# A minibinder for the helical surface of CsbD

The binder covers a helical stretch in the second half of the bacterial general stress protein CsbD, along with the short loop and the helix that follow it. This surface carries a strip of alanine, valine, isoleucine and leucine side chains, bordered by charged ones. The binder has 79 residues and meets it with three helices. All structures and effects on binding described here come from computational prediction, not from laboratory tests.

Target sequence: MSNESKRAEGAAEELGGKIKKGIGQLIGNEQMEAEGAAKELKGEAKQEAAKAAERVKGAIEEATGAIKNRVGHLIDNEQMQAEGRARELKGEARQKANE

Starting binder: SSRAEEFAEMNIAIDQLMEAAEKRAKKRNGNGKLSPRERRLMRQLRRYLAKLTEAVKKGEVDVRDVIDFLRELIREVKA

The predicted pose of the binder on its target:
């Protein structure tokens, strides 16, 4: 399961948990309220874990792209320079999107 | 192979890449030396390789994938 899918699953769990908690509060069902609150927290944790995993992936992309770009500059290979820079920028964008 | 053997293989690949890139840059210059810009590029390269090594140590990336990446770059440098 992709990190994007895990993030979406976590968001759905959080919402479902809020709804169940709210209904439990309304009808006075403490078990339902507690289960809803636990589901909400689980969904929040899944979203944060997925974001953290995406930031790690972005850091790897940035580092490998930067390595390729600098090697390309050292050997005057323009394709390596361009490909490395593109990967470097993609990794930076991935990290920023998952802050 | 053991984790220690895989780390050793990665470090060898890092050294091979650094040596090959440095040799090619020096050959281009005609005086056998690196320019100030090329020295800066070598420092940046070393810094990013260290970051990648730390990511391997943390389990954030597979050491085999890093070795494959380094070996592909070595082939490009020597091509």
């Amino acid at each position: 399961m992709s990190n994007e899918s895990k993030r979406a699953e976590g968001a759905a769990e959080e919402l479902g948990g809020k709804i169940k908690k709210g209904i439990g509060q309304l009808i006075g069902n403490e078990q339902m309220e507690a289960e809803g609150a636990a589901k909400e927290l689980k969904g929040e944790a899944k979203q944060e874990a997925a974001k953290a995993a995406e930031r790690v992936k972005g850091a790897i992309e940035e580092a490998t792209g930067a390595i390729k770009n600098r090697v390309g500059h050292l050997i005057d290979n323009e394709q390596m320079q361009a490909e490395g820079r593109a990967r470097e920028l993609k990794g930076e964008a991935r990290q920023k999107a998952n802050e | 192979s053991s984790r220690a053997e895989e780390f050793a293989e990665m470090n060898i690949a890092i050294d091979q890449l650094m040596e090959a890139a440095e040799k090619r840059a020096k050959k281009r210059n005609g005086n056998g030396k690196l320019s100030p810009r090329e020295r800066r590029l070598m420092r940046q390269l070393r810094r990013y390789l260290a970051k990648l090594t730390e990511a391997v140590k943390k389990g954030e990336v597979d050491v085999r994938d890093v070795i494959d990446f380094l070996r592909e770059l070595i082939r490009e440098v020597k091509a």

Each round makes substitutions in the reference, meaning the best binder so far, and is judged against it.

## Binder helices 2 and 3

Round 1 tests Q44E+Y48D, and predicted binding is greatly diminished. In the reference, binder Q44 hydrogen-bonds to target R70, while binder Y48 lies over target A63, A66 and I67. The variant cannot be placed reliably on the target, so its contacts offer no explanation.

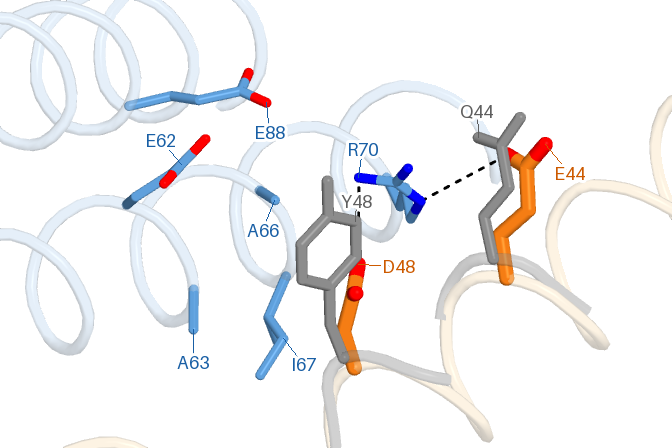
Q44E+Y48D near target A63, A66, I67 and R70, with old side chains in gray, new ones in orange and target residues in blue. Only one of the repeated predictions is pictured each time, with dashes for its possible hydrogen bonds; some don't hold up in repeat predictions, and the text doesn't count them.

Round 2 sets F69Y+L73E against the reference, and the variant is predicted to bind more weakly. Binder Y69 keeps the phenylalanine's contacts with target T64 and I67 and adds a hydrogen bond to the T64 backbone. Binder E73 turns a nonpolar contact with target K68 into a salt bridge. However, binder E76 now sits near the like-charged target E83, and binder R28 loses its salt bridge to target D76, which may offset the gains.

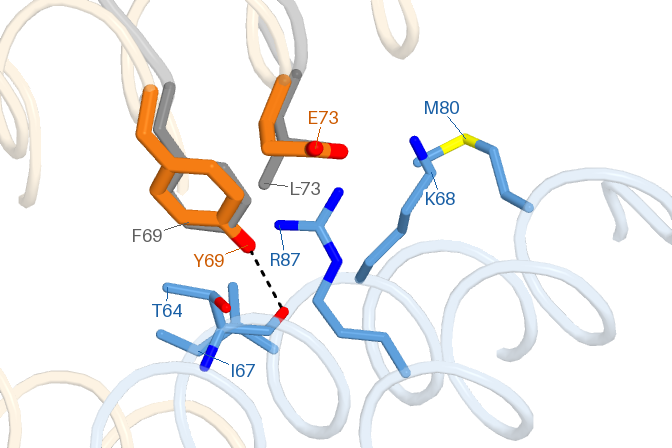
F69Y+L73E beside target T64, I67 and K68.

## Around target H73 and L74

In round 3, R37H+E38L gives lower predicted affinity than the reference. Binder R37 hydrogen-bonds to target H73, whereas the shorter histidine finds no lasting partner. Binder L38 touches target L74, as the glutamate already does. The salt bridge from binder R28 to target D76 also disappears, so lost polar contacts are a plausible cause.

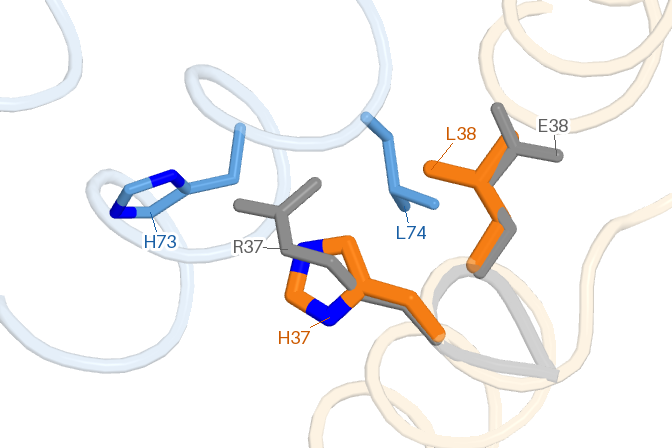
R37H+E38L beside target H73 and L74.

Given A21L+V66I in round 4, the binder is expected to bind better. Binder A21 only grazes target L74, but leucine reaches both L74 and V71. Binder L52 gains target A63 and I67, although binder L17 and M42 lose contacts. Position 66 of the binder stays clear of the target with either side chain. Filling nonpolar space at 21 is the likelier explanation, though neither change is tested alone. Both carry forward into the new reference.

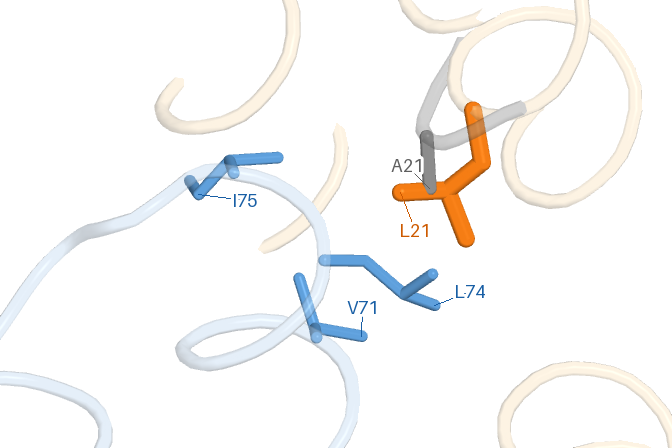
A21L beside target V71, L74 and I75.

## The face around target I67 and R70

Round 5 returns to Q44E+Y48D, which is predicted to be a far weaker binder than the updated reference. Binder E44 and D48 both form salt bridges with target R70. The aspartate still touches target I67 but leaves A63 and A66, which the tyrosine covers. The added charge pairs apparently cannot make up for removing a broad ring from this nonpolar patch.

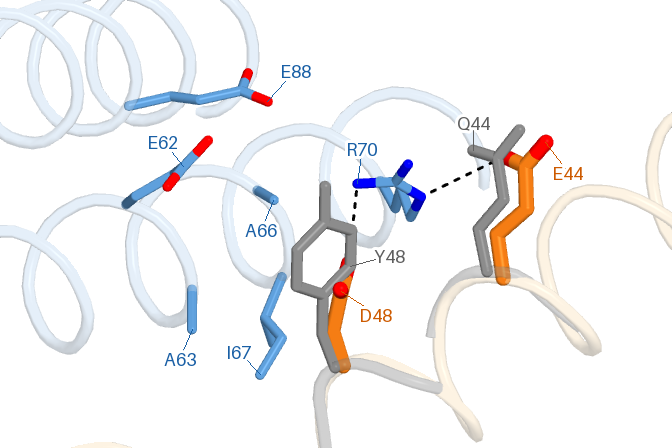
Q44E+Y48D with target A63, A66, I67 and R70.

In round 6, Y48D+K51R hinders predicted binding. Binder K51 has no persistent target contact, while arginine there forms a salt bridge with target E62. Binder D48 again pairs with target R70 and gives up A63 and A66, suggesting the same poor exchange of nonpolar coverage for charge.

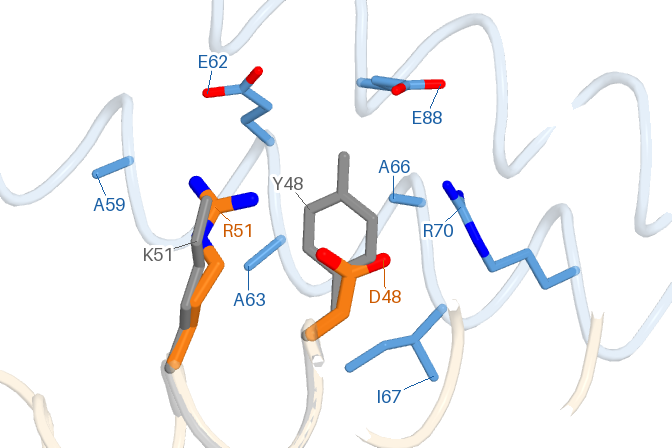
Y48D+K51R near target E62, A63, A66, I67 and R70.

Round 7 introduces Q44K+Y48I, and modelled binding is diminished. Binder K44 replaces the hydrogen bond to target R70 with a nearby like charge. Binder I48 touches the same residues as the tyrosine, but binder L52 loses target A63 and I67. Repulsion and looser packing could both contribute.

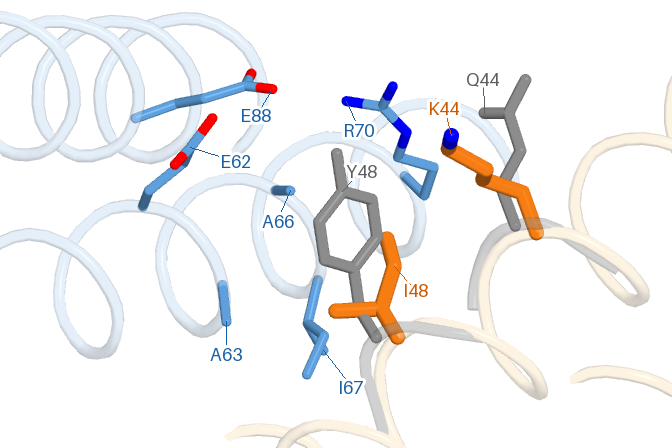
Q44K+Y48I near target A63, A66, I67 and R70.

With Q44E+V61A in round 8, variant and reference are predicted to bind about equally. Binder E44 converts the hydrogen bond with target R70 into a salt bridge, and the smaller A61 in the binder's loop still touches target I60. The reference stays unchanged. Since E44 appears tolerated here, Y48D becomes the main suspect in round 5.

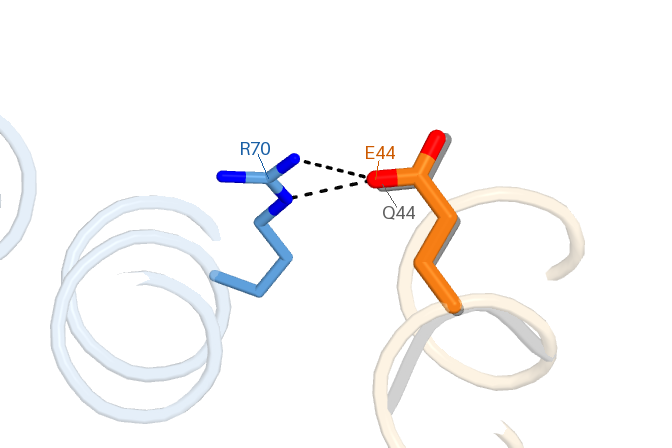
Q44E beside target R70.

For E38L+L41I in round 9, computed affinity is lower. Binder L38 retains target L74, and binder I41 retains R70, H73 and L74. Nearby, binder L45 loses target R70 while binder M42 regains target L74. These modest shifts do not clearly explain the decline.

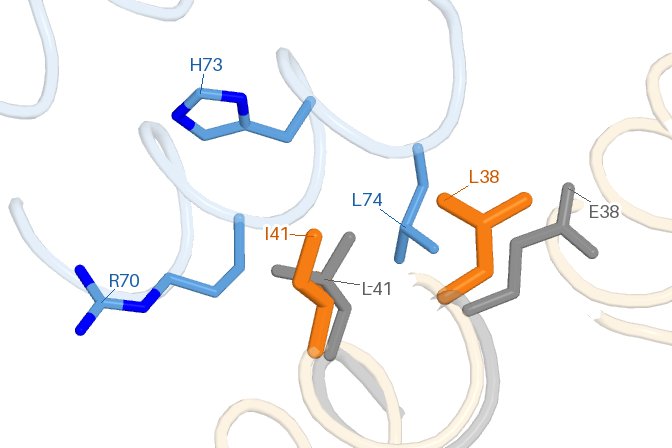
E38L+L41I beside target R70, H73 and L74.

If the binder takes L49I+L52V, as in round 10, it is expected to bind far worse. In the reference, both leucines rest against target I67, and binder L52 also meets target A63 and T64. The variant has no dependable modelled arrangement on the target. Isoleucine and valine branch close to the backbone and suit helices less well than leucine, so they may disturb this segment, but that remains an inference.

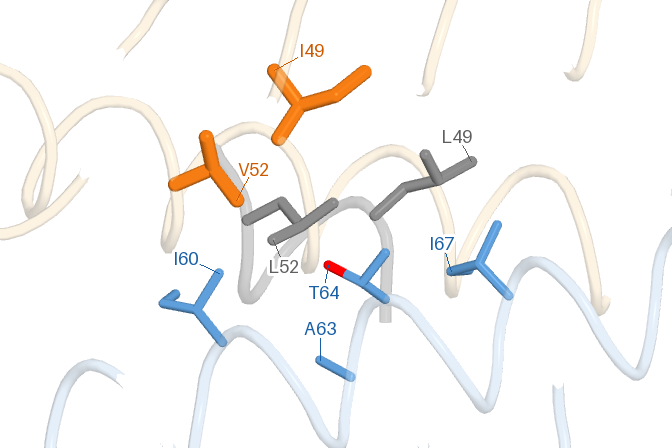
L49I+L52V near target I60, A63, T64 and I67.

The Y48D+V77A variant of round 11 is a weaker predicted binder than the reference. Binder D48 once more trades target A63 and A66 for a salt bridge with R70. Binder V77 sits against target I75, which alanine scarcely reaches. Both substitutions remove nonpolar contact, and either could be costly.

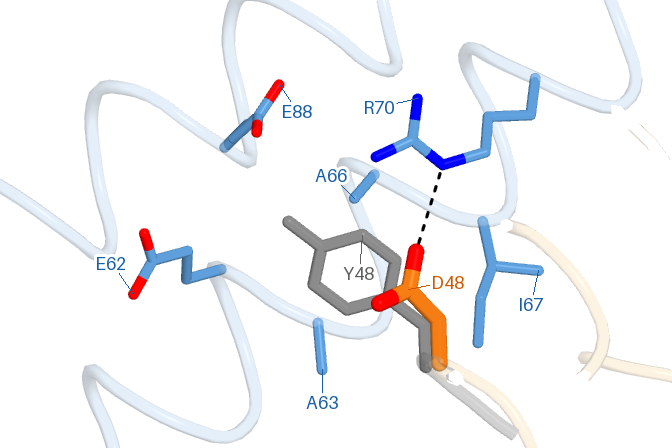
Y48D near target A63, A66, I67 and R70.

## The edges and the nonpolar strip

In round 12, R37H+E38I is predicted to hinder binding. Histidine at binder position 37 again loses the hydrogen bond to target H73, and binder L41 loses that residue too. Binder I38 simply preserves the contact with target L74. Every variant with a nonpolar residue at 38 fares worse, with or without R37H, so E38 may matter in a way its contacts do not show.

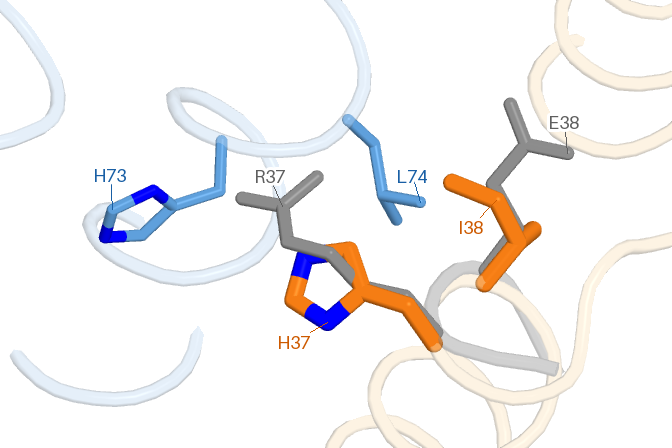
R37H+E38I beside target H73 and L74.

Round 13 tests Q44Y+E76L, and predicted binding is diminished. Binder Y44 makes only glancing contact with target R70, losing the glutamine's hydrogen bond. Binder L76 touches target M80 just as the glutamate does. The missing polar partner for R70 is the most visible candidate cause.

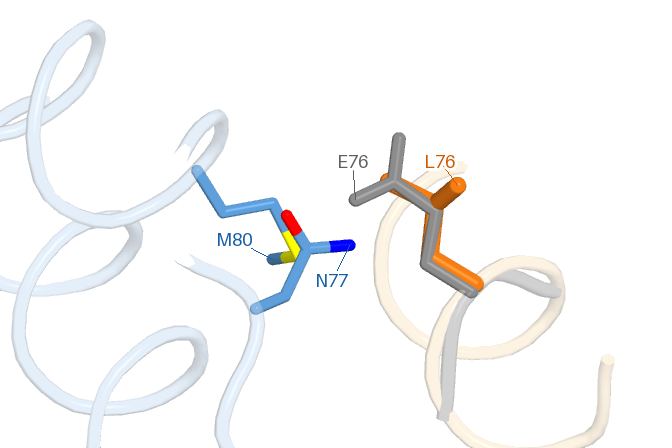
E76L beside target N77 and M80.

Round 14 compares Y48V+F69E with the reference, and the variant binds more weakly in the prediction. Binder V48 keeps target A63, A66 and I67, albeit with a smaller side chain. Binder E69 abandons the phenylalanine's contacts with target T64 and I67 for a salt bridge to R87. Farther along, binder R37 loses its hydrogen bond, and binder L41 and L45 lose target R70. Removing both rings may change how the binder seats.

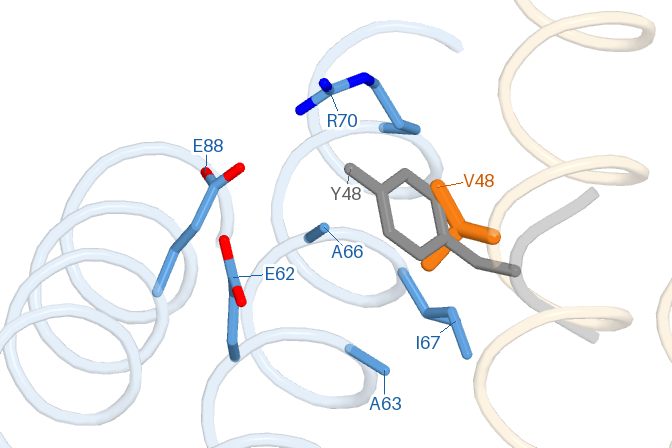
Y48V near target A63, A66, I67 and R70.

In round 15, L21F+R24F gives lower computed affinity. Binder F21 keeps target L74 but loses V71, as does binder L45. Binder F24 adds target L74 to the arginine's contact with I75. The bulky rings may hold the binder away from target V71, suggesting that fit matters more here than size.

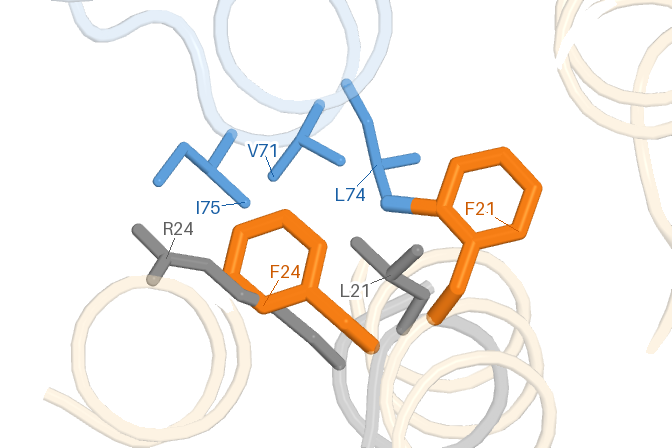
L21F+R24F beside target V71, L74 and I75.

Given Q44E+L45I in round 16, the binder is expected to bind better. Binder E44 forms a salt bridge with target R70 in place of the hydrogen bond. Binder I45 keeps target R70 and V71 but releases I67, and binder M42 regains target L74. The neutral result of round 8 hints that L45I or the combination is responsible, though the contacts do not settle why. Both substitutions carry forward.

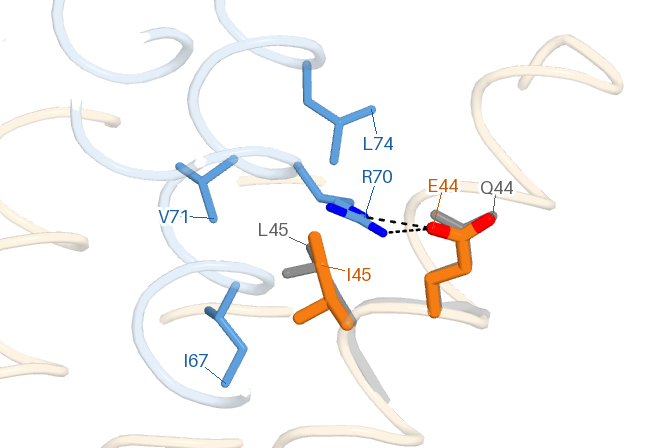
Q44E+L45I near target I67, R70, V71 and L74.

## What the CsbD surface favors

The best design overall is the round 16 variant, carrying A21L+Q44E+L45I+V66I. It is predicted to bind far better than the starting binder, with a confidently modelled interface.

Final binder: SSRAEEFAEMNIAIDQLMEALEKRAKKRNGNGKLSPRERRLMREIRRYLAKLTEAVKKGEVDVRDIIDFLRELIREVKA

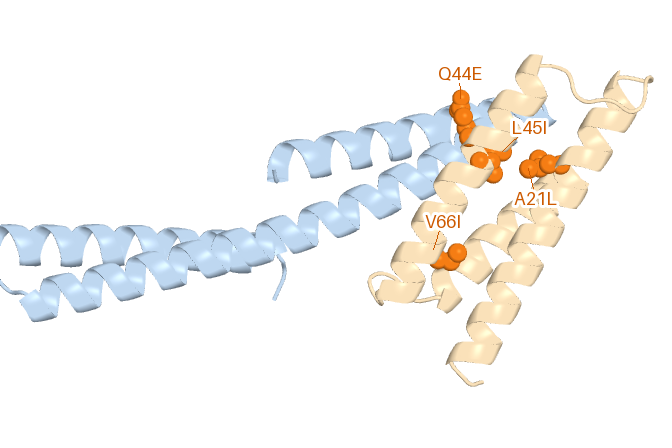
The final complex, with the target in pale blue, the binder in pale orange and side chains that differ from the start as orange spheres.

The predictions favor well-fitted nonpolar coverage of the target strip from I60 to I75. Binder Y48, L49, L52 and F69 surround target I67, with aromatic rings at 48 and 69 and leucines at 49 and 52. Binder L21, L41, M42, I45 and V77 cover the region of target V71, L74 and I75 with medium-sized hydrophobic side chains.

Along the border, the predictions favor complementary polar groups: glutamate or glutamine at binder position 44 for target R70, binder R37 for target H73, and binder R24 and R28 for the backbone of target I75 and L74, with R28 also pairing with target D76. Binder E38 appears worth keeping.

Because substitutions come in pairs, advice on single positions is inferred. The predictions disfavor charged residues at binder positions 48, 69 and 73, even when they form salt bridges. They also disfavor a smaller side chain at 48, lysine or tyrosine at 44, phenylalanines at 21 and 24 together, and exchanging the leucines at 49 and 52 for isoleucine and valine.